# Helical minibinder recognition of ribonuclease P/MRP subunit p14 a

A leucine projects from a helix of the target, ribonuclease P/MRP subunit p14 a from the melanogaster subgroup. Around it lies a nonpolar patch, flanked by charged residues and a strand bearing a histidine. All structures and binding effects described here are computational predictions, not laboratory measurements.

Target sequence: MSGYQYLDVKIKLRDPDSVTLTPVFFCGCIHSSLASIFGEIGGQTILEIVKFSSSQKRSILRVPENVLDRVRVAIALIGYYQEVPCHFQVLSTSRKPLDFEESPEEFVAFN

Starting binder: NDFEFVKEIKKIMKKAKKSGDSFALRKKIIKKLKKAAKEVEEDSKDSKKTEKALKKMMKLILEVMKEFDKEMDKEFNQ

The 78-residue binder meets this site with helices 2 and 3. Each step makes substitutions in the template, the best binder so far, and is compared with it.

## 1. p.Leu33Met

Binder Leu33, in helix 2, rests against target Ile37. With methionine, predicted binding is reduced. Met33 also reaches target Phe38, but binder Ile30 loses target Ile37, so the longer chain may disturb neighbouring packing.

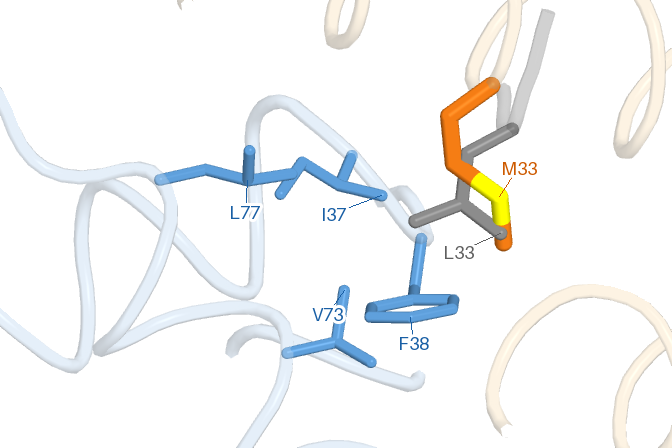
Substitution p.Leu33Met beside target Ile37 and Phe38, with the old side chain gray, the new one orange and target residues blue. In every panel, a dashed line is a polar contact in that particular model; the text goes by what most predictions agree on, which may be fewer bonds.

## 2. p.Asn77Ala

Near the end of helix 3, binder Asn77 grazes target Lys12. Predicted binding is unchanged by alanine, which makes no lasting contact. The amide apparently contributes little.

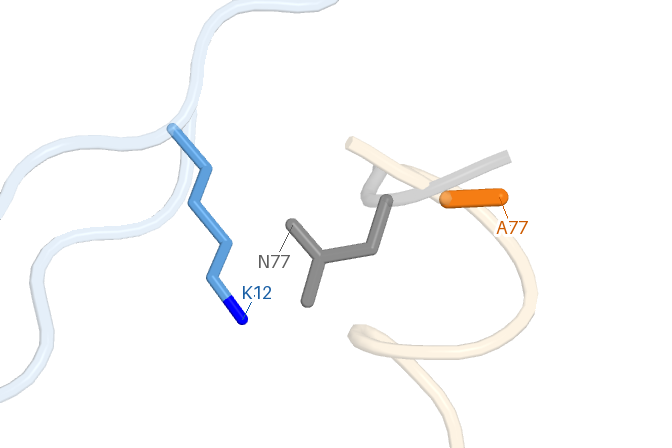
Substitution p.Asn77Ala near target Lys12.

## 3. p.Met72Gln

Binder Met72, in helix 3, lies against target His87. Glutamine leaves predicted affinity about level. It keeps the contact, suggesting that a polar chain of similar length serves equally well.

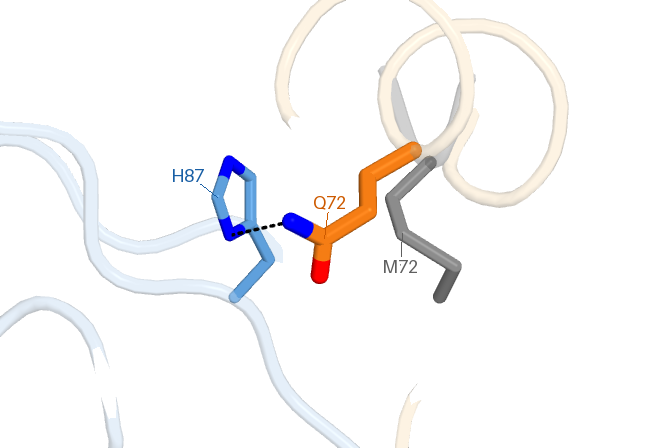
Substitution p.Met72Gln beside target His87.

## 4. p.Lys34Ile and p.Met72Gln

Binder Lys34, in helix 2, touches target Ser36 and Ile37, while binder Met72 touches target His87. Predicted binding is essentially unchanged. Both replacements keep these partners, and Gln72 adds a hydrogen bond to the histidine without evident benefit.

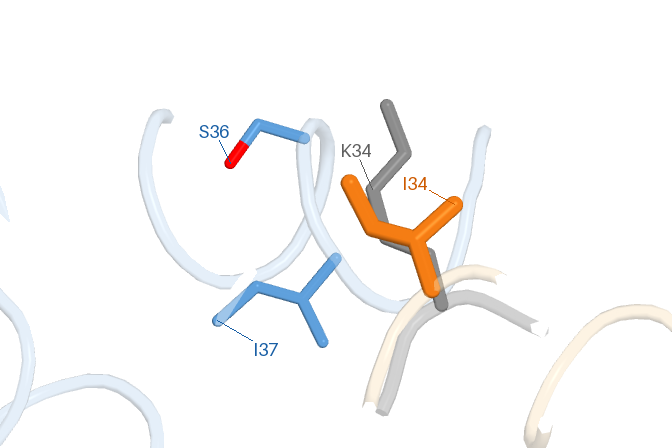
Substitution p.Lys34Ile beside target Ser36 and Ile37.

## 5. p.Ile61Val and p.Asp69Gln

In helix 3, binder Ile61 meets target Leu77, and binder Asp69 lies against target His87 and hydrogen-bonds to it. Predicted affinity rises, and this variant becomes the template.

Val61 retains the leucine contact, while Gln69 keeps the histidine interactions and extends to target Gln89. Binder Arg26 trades its contact with target Gly79 for a hydrogen bond to the backbone of target Cys86, and binder Lys34 loosens its hold. Glutamine's reach may help, but neither substitution can be credited separately.

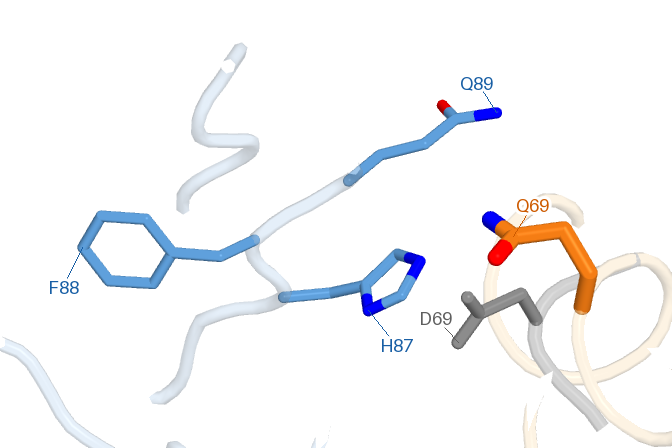
Substitution p.Asp69Gln beside target His87, Phe88 and Gln89.

## 6. p.Met65Leu

Binder Met65, in helix 3, covers target Ala76 and Leu77. With leucine, predicted binding holds steady. Leu65 keeps only target Leu77, and the hydrogen bonds from binder Arg26 to target Cys86 and binder Gln69 to target His87 disappear. Added packing along helix 2 may compensate.

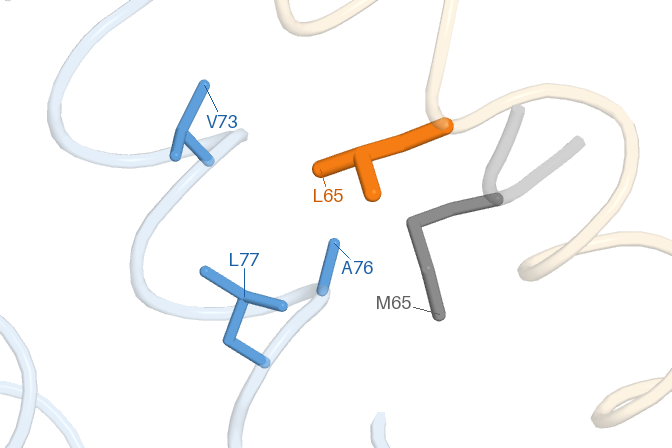
Substitution p.Met65Leu beside target Val73, Ala76 and Leu77.

## 7. p.Phe23Tyr and p.Leu62Lys

Binder Phe23, in helix 2, contacts target loop residues Gly79, Tyr80 and Pro85. Binder Leu62, in helix 3, contacts target Arg72 and Val73. Predicted affinity falls.

Tyr23 retains only target Tyr80, and Lys62 leaves its former partners for a salt bridge with target Asp69. Lost nonpolar packing at either position could be responsible.

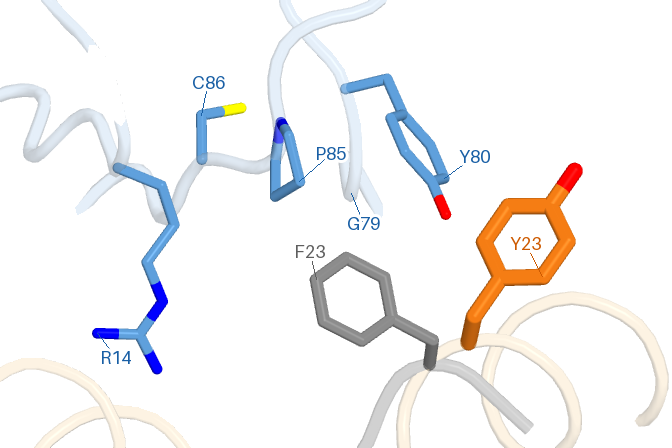
Substitution p.Phe23Tyr beside target Gly79, Tyr80 and Pro85.

## 8. p.Ala37Arg and p.Leu62His

Binder Ala37, in helix 2, touches target Phe38, and binder Leu62 sits against target Arg72 and Val73. Predicted binding is about the same. Arg37 keeps its contact and hydrogen-bonds to the backbone of target Ile37, while His62 keeps only target Arg72. Binder Val61 picks up target Val73, so gains and losses may balance.

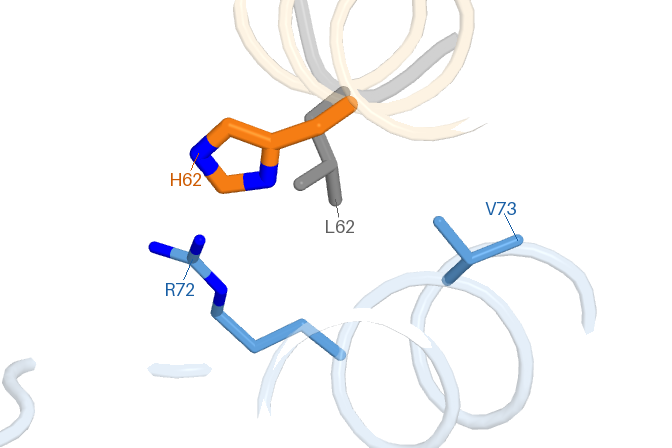
Substitution p.Leu62His beside target Arg72 and Val73.

## 9. p.Gln69Leu and p.Phe76Glu

Binder Gln69 engages target His87 and Gln89. Further along helix 3, binder Phe76 nestles among target Lys12, Leu13, Arg14, Pro85, Cys86 and His87. The pair reduces predicted binding.

Leu69 still touches the histidine but cannot hydrogen-bond to it, and Glu76 only brushes target Arg14 and His87. Losing the broad aromatic contact is a plausible cause, though the two effects are not separated.

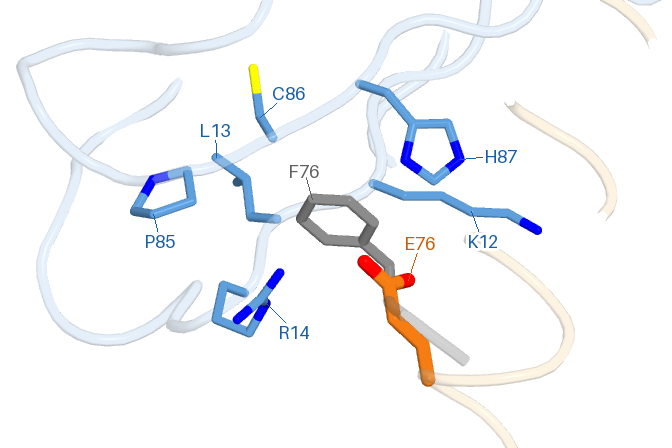
Substitution p.Phe76Glu near target Lys12, Arg14, Pro85 and His87.

## 10. p.Ile29Glu

Binder Ile29, in helix 2, presses against target Leu77. With glutamate, predicted affinity falls sharply, and the complex can no longer be modelled reliably. The likely penalty is burial of a carboxylate against a hydrocarbon side chain that cannot replace the water it loses.

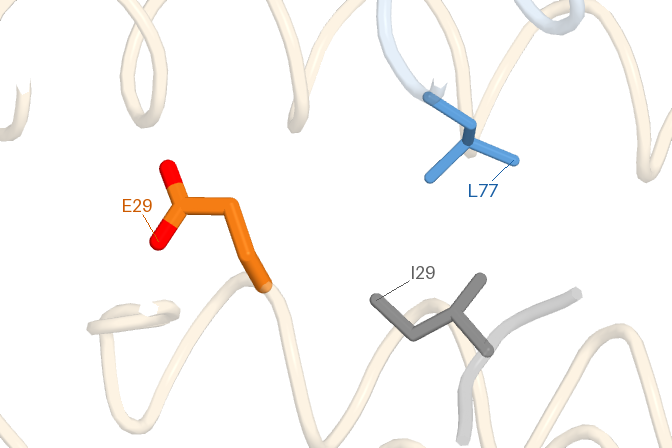
Substitution p.Ile29Glu near target Leu77, with the variant laid onto the earlier design's pose.

## 11. p.Met58Gln and p.Val61Glu

Binder Met58, in helix 3, spans target Phe38, Asp69, Arg70 and Val73, while binder Val61 meets target Leu77. Predicted binding is greatly reduced, and no dependable arrangement of the chains emerges. Both substitutions put polar groups onto the nonpolar patch, and either or both may be too costly to bury.

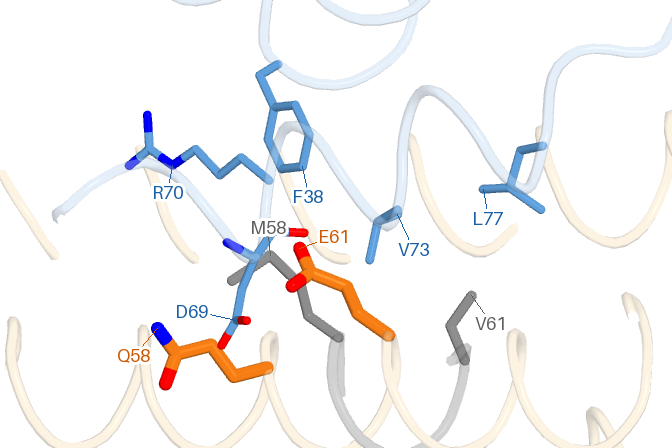
Substitutions p.Met58Gln and p.Val61Glu near target Phe38, Val73 and Leu77, with the variant laid onto the earlier design's pose.

## 12. p.Asn77Glu

In this template, binder Asn77 has no persistent target partner. Glutamate leaves predicted binding unchanged. It forms no stable salt bridge with nearby target Lys12, consistent with a position outside the interface.

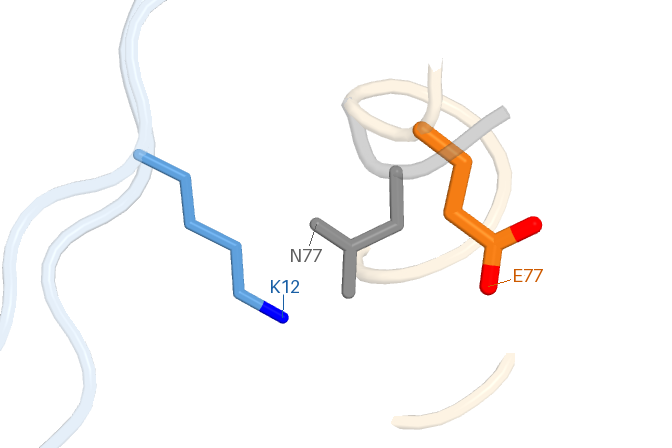
Substitution p.Asn77Glu near target Lys12.

## 13. p.Arg26Lys and p.Lys34Arg

In helix 2, binder Arg26 lies against target Leu77 and hydrogen-bonds to the backbone of target Ile78 and Cys86. Binder Lys34 skims target Ser36 and Ile37. Predicted affinity scarcely moves.

Lys26 keeps the leucine contact and the bond to target Ile78, with target His87 replacing Cys86 as a partner. Arg34 settles against target Ile37. These long, positively charged chains seem able to stand in for each other.

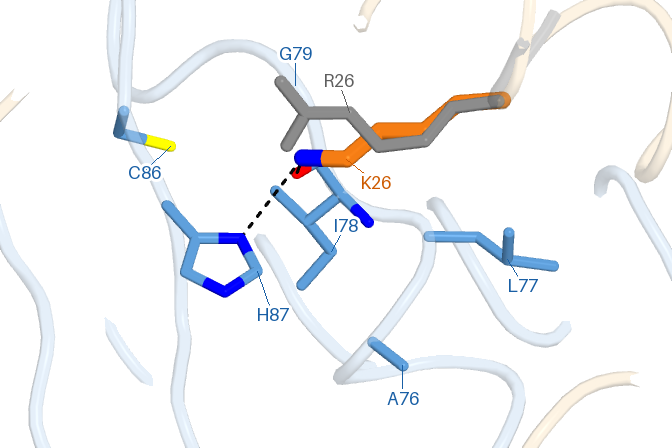
Substitution p.Arg26Lys beside target Leu77, Ile78, Cys86 and His87.

## 14. p.Leu62Asp

Binder Leu62 shields target Val73 and touches target Arg72. Aspartate makes predicted affinity fall steeply. It forms a salt bridge with the arginine, but the original packing vanishes, and binder Ile30 loses target Ile37.

The histidine variant also gave up this valine contact without a net penalty, so that loss is probably not the whole explanation. A short, charged chain may be especially hard to accommodate beside the nonpolar patch.

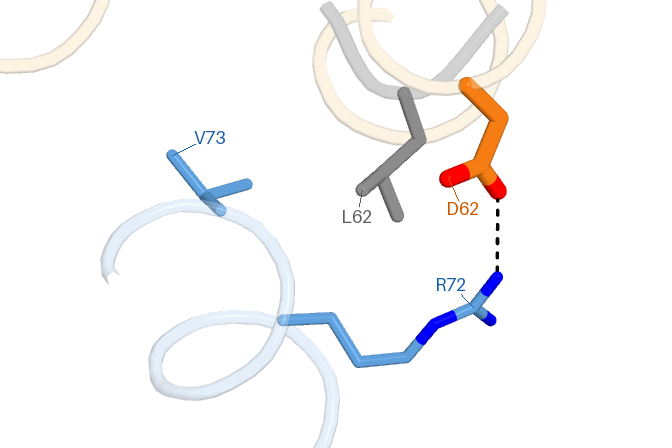
Substitution p.Leu62Asp beside target Arg72 and Val73.

## 15. p.Ile29Leu

Binder Ile29 abuts target Leu77. With its isomer leucine, predicted binding is improved, and the variant becomes the template. Leu29 keeps the same partner and binder Leu33 loses target Ile37, so the contacts do not explain the gain. Leucine may fit better or favor the helix more.

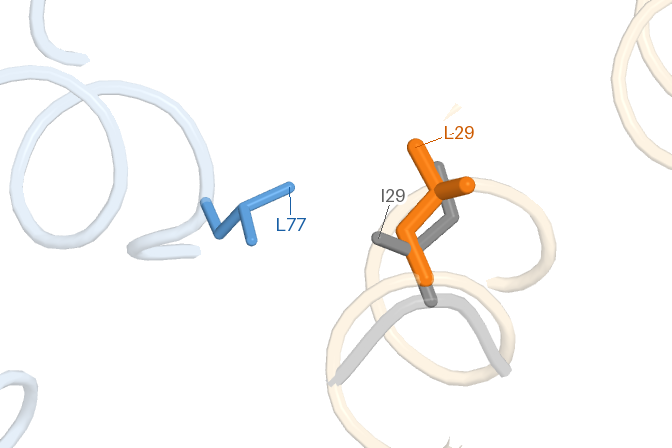
Substitution p.Ile29Leu beside target Leu77.

## 16. p.Gln69Glu

Binder Gln69 hydrogen-bonds to target His87 and rests against both it and target Gln89. Predicted binding is effectively unchanged with glutamate, which keeps these contacts and adds a hydrogen bond to target Gln89. Charge appears to matter little at this chain length.

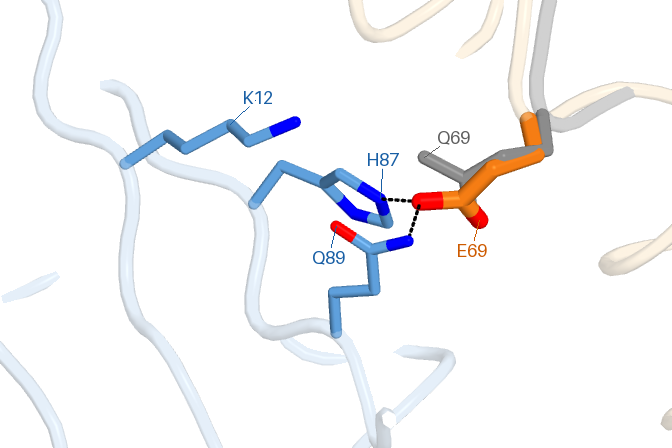
Substitution p.Gln69Glu near target Lys12, His87 and Gln89.

## What the predictions favor

The best design carries p.Ile29Leu, p.Ile61Val and p.Asp69Gln. Its interface is modelled with confidence, and its predicted binding is far better than that of the starting binder.

Final binder: NDFEFVKEIKKIMKKAKKSGDSFALRKKLIKKLKKAAKEVEEDSKDSKKTEKALKKMMKLVLEVMKEFQKEMDKEFNQ

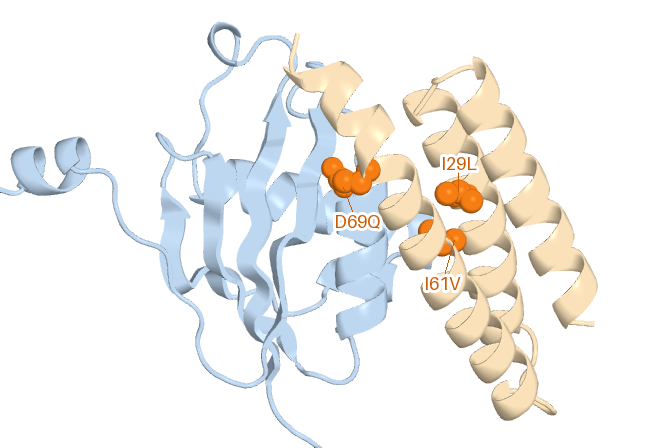
The final complex, with the target pale blue, the binder pale orange and side chains that differ from the start shown as orange spheres.

The predictions favor nonpolar cover for target Leu77, supplied by binder Leu29, Ile30, Val61 and Met65, with leucine preferred to isoleucine at position 29. Binder Met58 and Leu62 extend this cover over target Phe38 and Val73. Binder Phe23 fits the target loop around Tyr80, and binder Phe76 spreads across the target strands, although each was replaced only alongside another substitution.

Polar residues suit the margins. Binder position 26 accommodates arginine or lysine reaching the target backbone, and position 69 accepts glutamine or glutamate facing target His87 and Gln89. Binder positions 34, 72 and 77 tolerate the alternatives tried.

The main thing to avoid is charge on the nonpolar patch. Predicted affinity falls furthest with binder Glu29, Asp62, or Gln58 and Glu61 together, and a new salt bridge at position 62 does not make up for the loss.